# Changing a nanobody against a *Mycoplasma phocimorsus* thioredoxin family protein

The starting design was a nanobody modelled against a thioredoxin family protein from *Mycoplasma phocimorsus*. All structures and outcomes here were computed, not measured.

Target sequence: MLLETTKSQLGNTLETGTKLLVFHAVWCPPCKMLKGELEQLDKLDLLPIFRVDIDVDKQFATDHGVQSIPTGFVYKDGQIVDKFQGFQTVDQLKSLVEKYL

Starting nanobody: EVQLLESGGGLVQPGGSLRLSCAASGRSISGYSMAWFRQAPGKERELVSEIKPSGRTSYADSVKGRFTISRDNSKNTLYLQMNSLKPEDTAVYYCNARLLLGGMVPFYWGQGTLVTVSS

Predicted structure:
């Protein structure tokens, strides 16, 4: 599942299991490229993937210390266990999240 | 690192004009995409206008024909000329800078300047 969302729409979703949370913006070319790679990752059906637009939910991005995009966080059972900055291929994303599945 | 400081906000009557400035320091803004955002009380922050390094501009529909974005790279400053102001333009206006660095985009925000349009 690949879903565009906000902190309030997520509720307690990040508190359980393994999730990928990705911050982006519509004016960000590498974020658009990464969306294509995230769509490929989603086809592997490994974990839920959530995208947050930093112009829609600035505070959520700020609370994560996000100062460049794209930036992603791997959540496991409510804790950030890994992250990436910048564009990633589907193979890099798969290798990152598999460590925590 | 880029630091952004907005100025020029204030109280103005409907139909009036204001010019906002965003002074940048730390680095030249010549390679940056620059933008104005605004946030009214209880609302989400919205894009008002953008100017790309090429000089190409864009505007939200609600401000087209009334607002003009510009930049002066020699002064390292971004401007927003706001004409025919309406009460719905009341908001804190934020300057934003973005730079494409390969596979990522660092971005910077100013602290905002308040514009109030009221009788």
């Amino acid at each position: 599942m690949l879903l565009e969302t906000t902190k309030s729409q997520l509720g307690n979703t990040l508190e359980t299991g393994t999730k990928l949370l990705v911050f982006h913006a519509v004016w960000c070319p590498p974020c658009k490229m990464l969306k294509g790679e995230l769509e490929q990752l989603d086809k592997l059906d490994l974990l839920p993937i959530f995208r947050v637009d930093i112009d829609v939910d600035k505070q959520f991005a700020t609370d994560h210390g996000v100062q460049s995009i794209p930036t992603g966080f791997v959540y496991k059972d409510g804790q950030i266990v890994d992250k990436f900055q910048g564009f990633q291929t589907v193979d890099q994303l798969k290798s990152l999240v598999e460590k925590y599945l | 690192e880029v630091q952004l400081l907005e100025s020029g906000g204030g109280l103005v009557q409907p139909g009036g004009s204001l010019r906002l400035s965003c002074a940048a320091s730390g680095r030249s803004i010549s390679g940056y995409s620059m933008a104005w955002f605004r946030q009214a009380p209880g609302k989400e922050r919205e894009l008002v206008s953008e100017i790309k390094p090429s000089g190409r501009t864009s505007y939200a529909d609600s401000v087209k024909g009334r607002f003009t974005i510009s930049r002066d790279n020699s002064k390292n400053t971004l401007y927003l000329q706001m004409n025919s102001l309406k009460p719905e333009d009341t908001a804190v206006y934020y300057c934003n800078a973005r730079l494409l660095l390969g596979g990522m985009v660092p971005f910077y925000w100013g602290q905002g300047t308040l514009v109030t349009v009221s009788s």

Numbering runs sequentially along each chain, not by an antibody scheme. The nanobody sat mainly on target loops through its third complementarity-determining region (CDR3). Its Gly103, Val105 and Phe107 formed backbone hydrogen bonds with target Phe87, Ile69 and Gln67, respectively. Binder Arg98, Val105 and Phe107 gathered around target Trp27, while framework residues Arg45 and Trp109 lay against target Lys58.

Each design was made from, and compared with, the best so far, called the working design. Changes were carried forward only where stated.

## 1. Phe107 to Ile

Changing Phe107 to Ile ranked worse. Isoleucine kept the backbone bond and still met target Trp27 and Ile69, but lost the ring's packing against target Ile54, Val66, Gln67 and Ser68. New framework contacts apparently did not compensate.

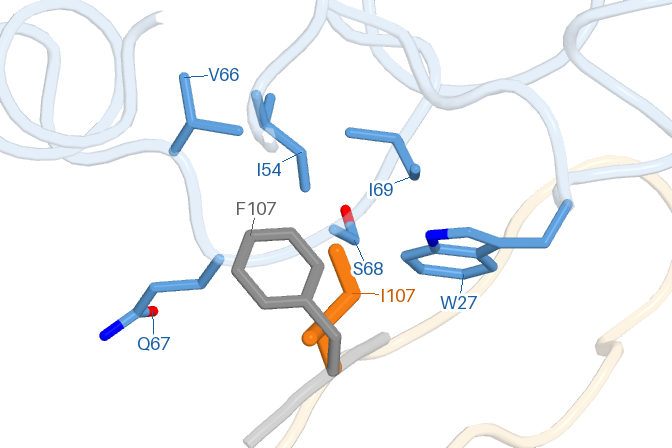
Phe107 (gray) to Ile (orange), with target residues including Trp27, Gln67 and Ile69 in blue. In every panel, a dashed line is a polar contact in that particular model; the text follows the consensus of the predictions, so the two can differ.

## 2. Arg98 to Leu

Arg98 to Leu was predicted to destabilize the complex greatly. Arginine had rested against target Trp27, but the variant could not be placed reliably, leaving the cause unclear.

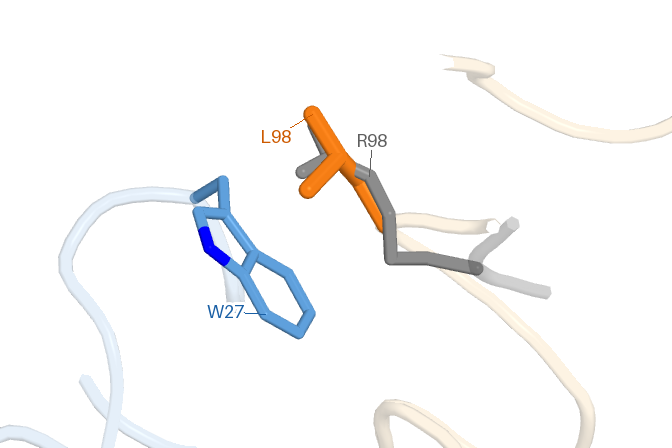
Arg98 to Leu, laid onto the earlier pose beside target Trp27.

## 3. Met104 to Arg, Val105 to Leu, Pro106 to Leu

Together, Met104 to Arg, Val105 to Leu and Pro106 to Leu ranked better, giving a new working design. Methionine had only grazed the target, whereas Arg104 hydrogen-bonded to target Ser68. Leu105 kept target Trp27 and Cys28 but left Pro30, and position 106 shifted from target Ser68 to Gln67. In the framework, Phe37 met target Trp27, Gln39 hydrogen-bonded to target Lys58, and Arg45 formed a salt bridge with target Asp55. No single change could be credited.

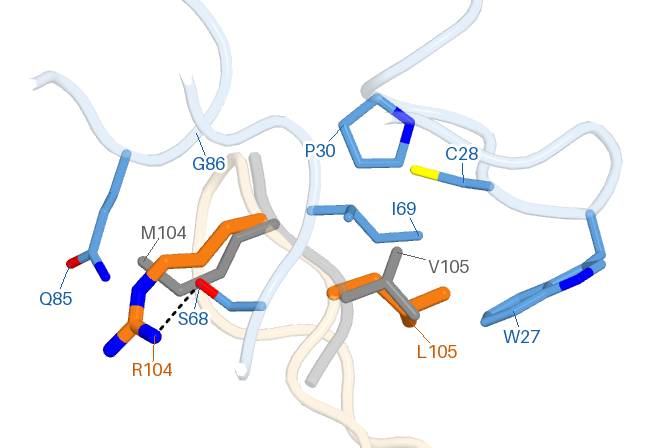
Val105 to Leu and Met104 to Arg near target Trp27, Cys28 and Ser68.

## 4. Arg104 to His

Arg104 to His left the ranking about the same, so arginine stayed. Histidine preserved the hydrogen bond to target Ser68, suggesting that either polar side chain could serve. Added packing against target Gln85 and Gly86 brought no evident benefit.

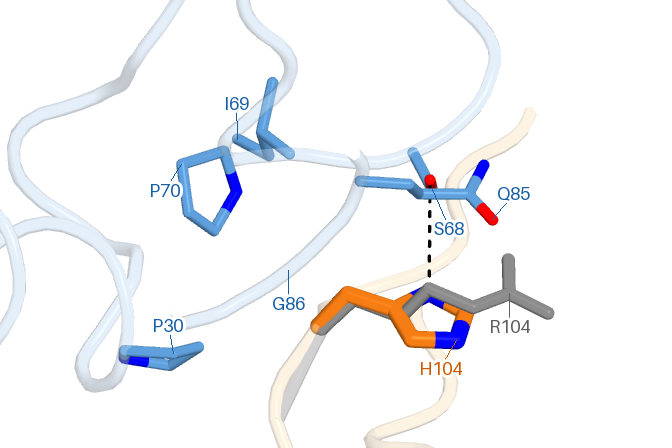
Arg104 to His near target Ser68, Gln85 and Gly86.

## 5. Arg98 to Lys

With Arg98 changed to Lys, the nanobody was expected to be a much weaker binder. No dependable placement emerged, so positive charge alone apparently could not replace arginine beside target Trp27.

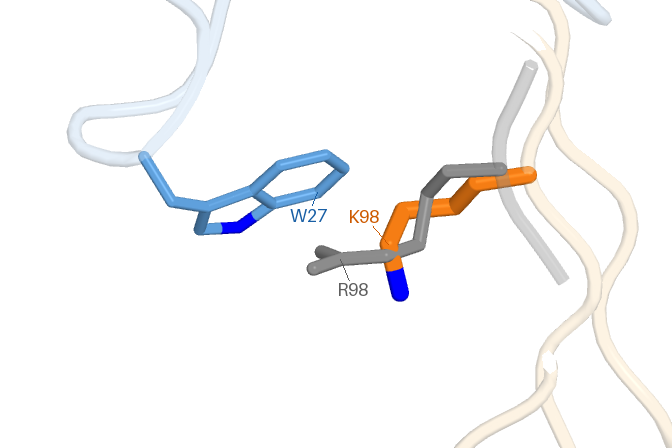
Arg98 to Lys beside target Trp27.

## 6. Leu105 to Phe

Leu105 to Phe ranked far worse. Leucine had fitted against target Trp27 and Cys28. The ring may have been too bulky there, although the modelled complex was too uncertain to tell.

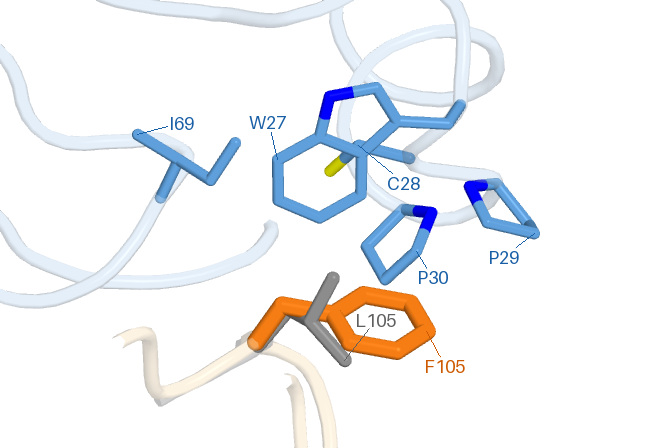
Leu105 to Phe near target Trp27, Cys28 and Ile69.

## 7. Ser54 to Asp

Changing the binder's Ser54 to Asp was predicted to stabilize the complex and was carried forward. Neither residue at this CDR2 position touched the target consistently, so contacts did not explain the gain.

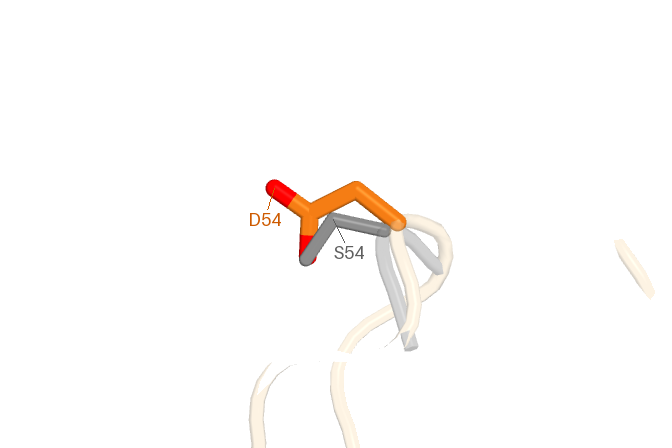
Ser54 to Asp, with no target residue close enough to draw.

## 8. Leu105 to Ala

A much weaker binder was expected from Leu105 to Ala. Alanine retained the backbone bond to target Ile69 and contact with Trp27 but no longer reached Cys28, suggesting that a methyl group underfilled the site. The salt bridge with target Asp55 also passed from binder Arg45 to Arg98.

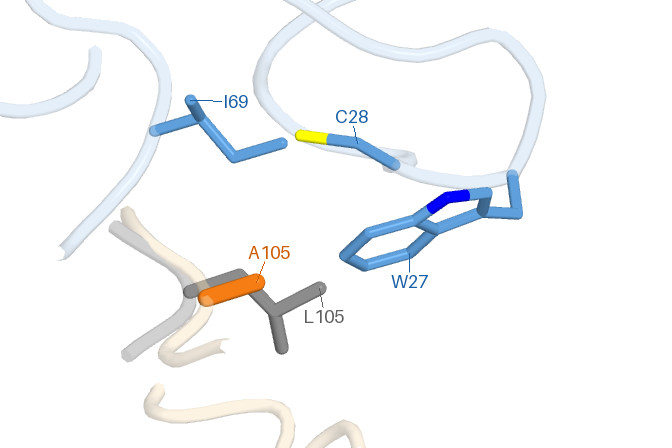
Leu105 to Ala near target Trp27, Cys28 and Ile69.

## 9. Leu105 to Asn, Leu106 to Tyr, Tyr108 to Ile

Combining Leu105 to Asn, Leu106 to Tyr and Tyr108 to Ile ranked far worse. The old residues had covered target Trp27, Cys28, Gln67 and Ser68, and the variant found no reliable position. Burying a polar amide at 105 may have been costly, but the changes were not separated.

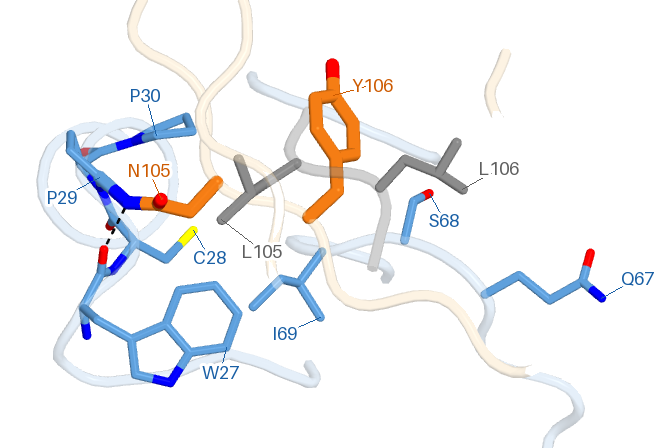
Leu105 to Asn and Leu106 to Tyr near target Trp27, Cys28, Gln67 and Ser68.

## 10. Tyr108 to Leu

Tyr108 to Leu was predicted to destabilize the complex severely. Tyrosine had lain against target Gln67, perhaps offering a flat face that leucine lacked. The variant's own contacts could not be established.

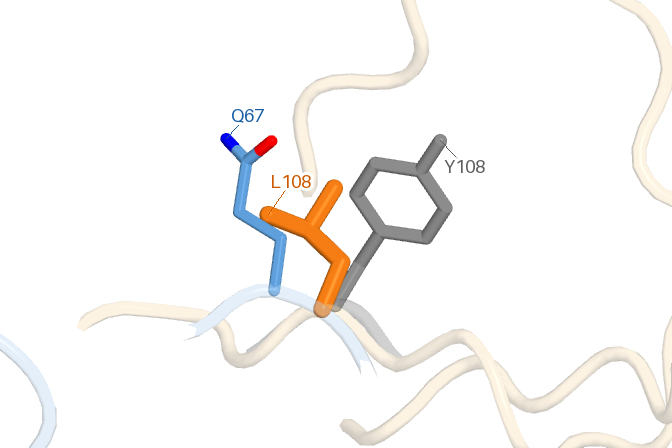
Tyr108 to Leu beside target Gln67.

## 11. Gly103 to Ala

Gly103 to Ala ranked about level with the working design and was not kept. The backbone bond to target Phe87 survived, and alanine added packing against target Gly86 and Phe87. There seemed to be room for a methyl group but little reward.

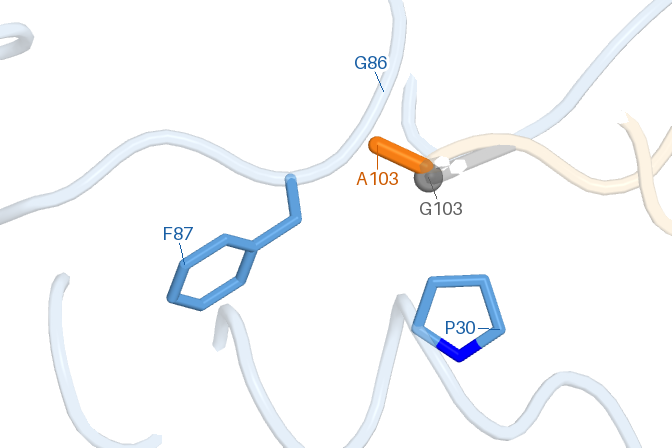
Gly103 to Ala near target Pro30, Gly86 and Phe87.

## 12. Gly103 to Tyr, Leu105 to His, Leu106 to Asp

The design with Gly103 to Tyr, Leu105 to His and Leu106 to Asp was expected to be a far weaker binder. This stretch had bonded to the backbone of target Phe87 and Ile69, but now gave no trustworthy arrangement. Added bulk or the loss of nonpolar leucines could have contributed.

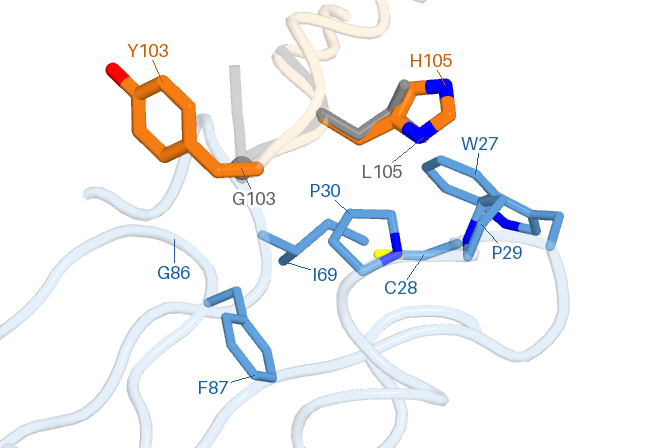
Leu105 to His and Gly103 to Tyr near target Trp27, Cys28 and Phe87.

## 13. Leu106 to His

Leu106 to His ranked worse. Histidine touched target Ser68 but lost Gln67. Binder Arg104 switched its hydrogen bond from target Ser68 to Gln85, and Phe107 lost a hydrogen bond to target Gln67, suggesting a disturbance along the loop.

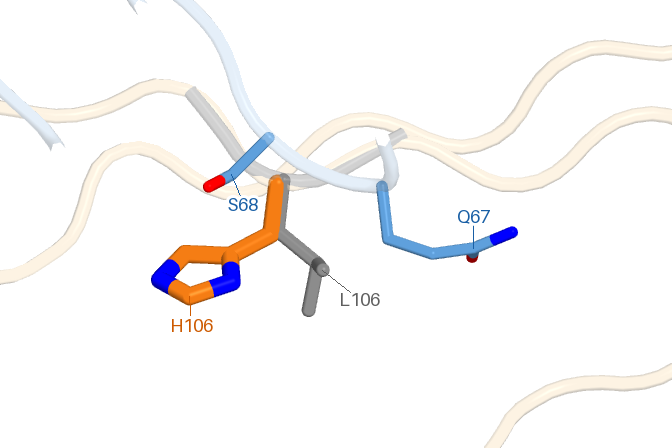
Leu106 to His near target Gln67 and Ser68.

## 14. Arg98 to Gln

A large destabilization was predicted for Arg98 to Gln. Like arginine, glutamine leaned on target Trp27. Binder Arg45 lost a hydrogen bond to the backbone of target Ile54, but this hardly explained so large an effect.

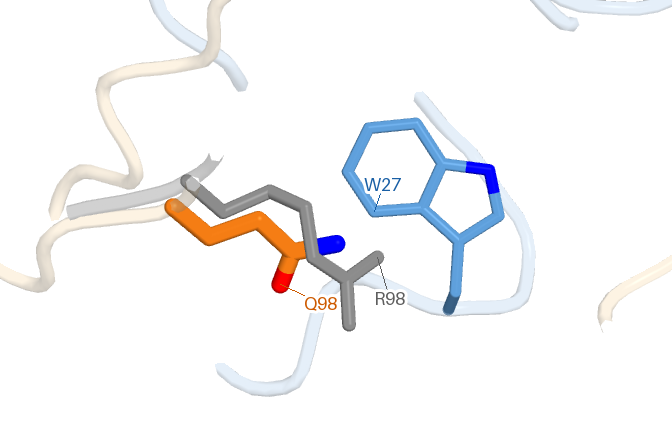
Arg98 to Gln beside target Trp27.

## 15. Phe107 to Thr

Phe107 to Thr ranked far worse, and its placement was uncertain. Small, polar threonine was probably a poor match for target Trp27, Ile54, Val66 and Ile69, the nonpolar patch that the ring had covered.

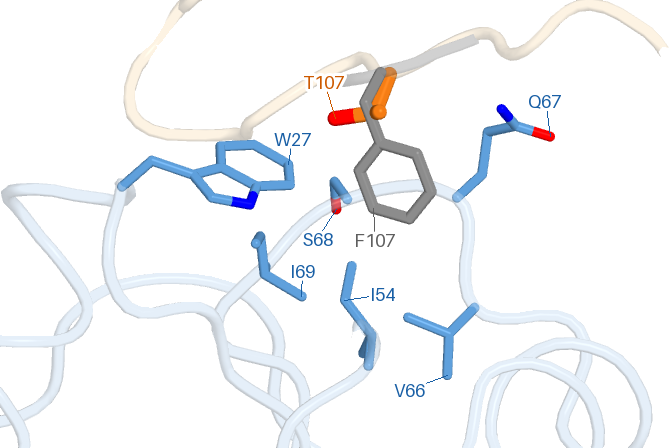
Phe107 to Thr, laid onto the earlier pose near target Trp27, Ile54 and Ile69.

## 16. Phe107 to Ile

Phe107 to Ile was predicted to stabilize the complex and entered the working design. Isoleucine gave up target Ile54, Val66 and Ser68 but held Trp27, Gln67 and Ile69, while binder Arg45 gained a backbone bond with target Asp55. The same change had ranked worse in design 1, so its value apparently depended on the changes adopted since.

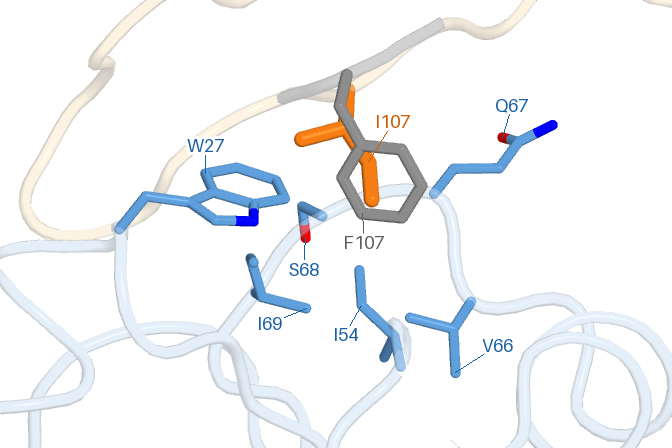
Phe107 to Ile near target Trp27, Gln67 and Ile69.

## 17. Arg104 to Lys

Arg104 to Lys was expected to give a much weaker binder. Arginine had rested on target Ser68, and the lysine variant could not be positioned with confidence. Since histidine had been tolerated earlier, side-chain shape may have mattered more than charge.

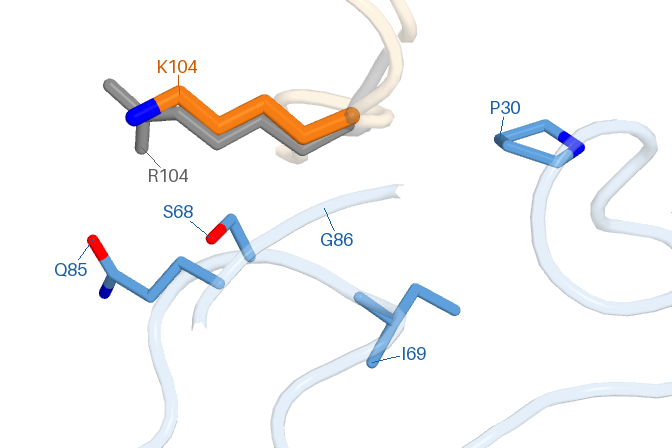
Arg104 to Lys near target Ser68, Gln85 and Gly86.

## 18. Leu105 to Phe

Leu105 to Phe ranked far worse, as in design 6. The ring kept leucine's contacts and added target Pro29, but binder Ile107 lost its packing against target Ile69. The extra bulk may have displaced this part of the loop.

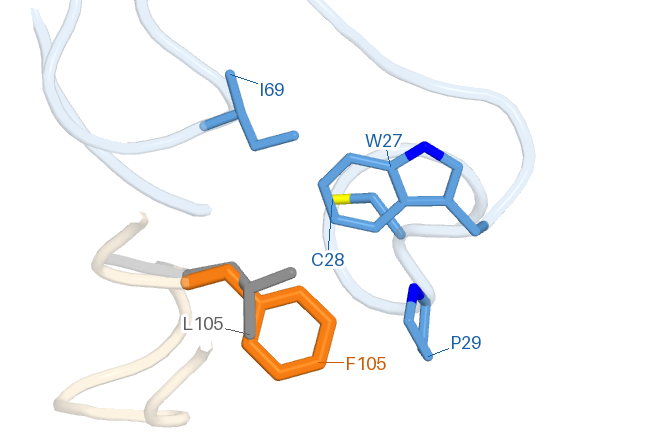
Leu105 to Phe near target Trp27, Cys28, Pro29 and Ile69.

## 19. Arg98 to Asn

Arg98 to Asn ranked better and was kept. Asparagine only brushed target Trp27, where arginine had packed. Contacts did not explain why it helped when leucine, lysine and glutamine had not, though those were tried before Ile107 was adopted.

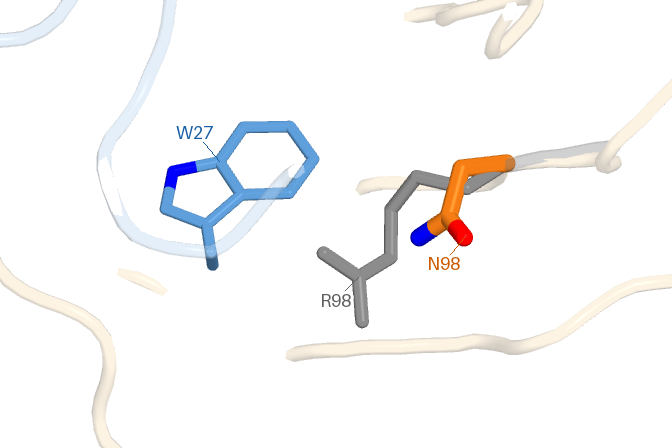
Arg98 to Asn beside target Trp27.

## The final design and what the predictions favored

Design 19 was the best overall and ranked far better than the start, with a confidently predicted interface. It carried Ser54 to Asp, Arg98 to Asn, Met104 to Arg, Val105 to Leu, Pro106 to Leu and Phe107 to Ile.

Final nanobody: EVQLLESGGGLVQPGGSLRLSCAASGRSISGYSMAWFRQAPGKERELVSEIKPDGRTSYADSVKGRFTISRDNSKNTLYLQMNSLKPEDTAVYYCNANLLLGGRLLIYWGQGTLVTVSS

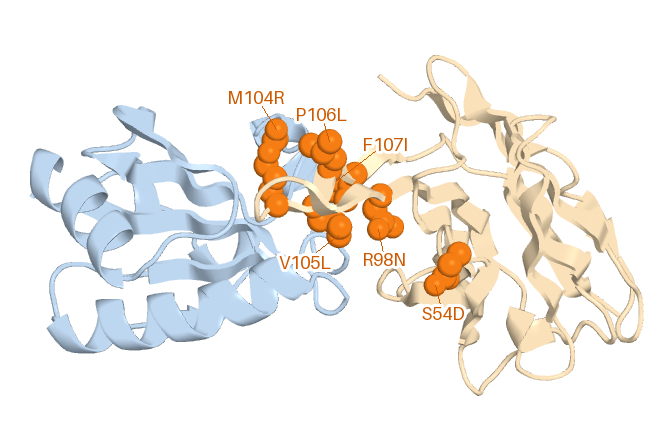
The final complex, with the target pale blue, the binder pale orange and the changed side chains as orange spheres.

The predictions favored a CDR3 whose backbone bonded at 103, 105 and 107 to target Phe87, Ile69 and Gln67, with medium-sized nonpolar side chains against target Trp27. That meant leucine at binder position 105 and, once the earlier changes were present, isoleucine at 107. Around them, the models favored glycine or alanine at 103, arginine or histidine at 104, leucine at 106 and tyrosine at 108. Binder Asp54 and Asn98 helped for unexplained reasons. The framework completed the interface, with Phe37 and Trp109 on target Trp27, Arg45 paired with target Asp55, and Gln39 and Tyr94 hydrogen-bonded to target Lys58.

In the backgrounds tried, the predictions disfavored alanine or phenylalanine at 105, histidine at 106, threonine at 107, leucine at 108, and leucine or glutamine at 98. They also disfavored lysine in place of arginine at 98 or 104, despite its matching charge.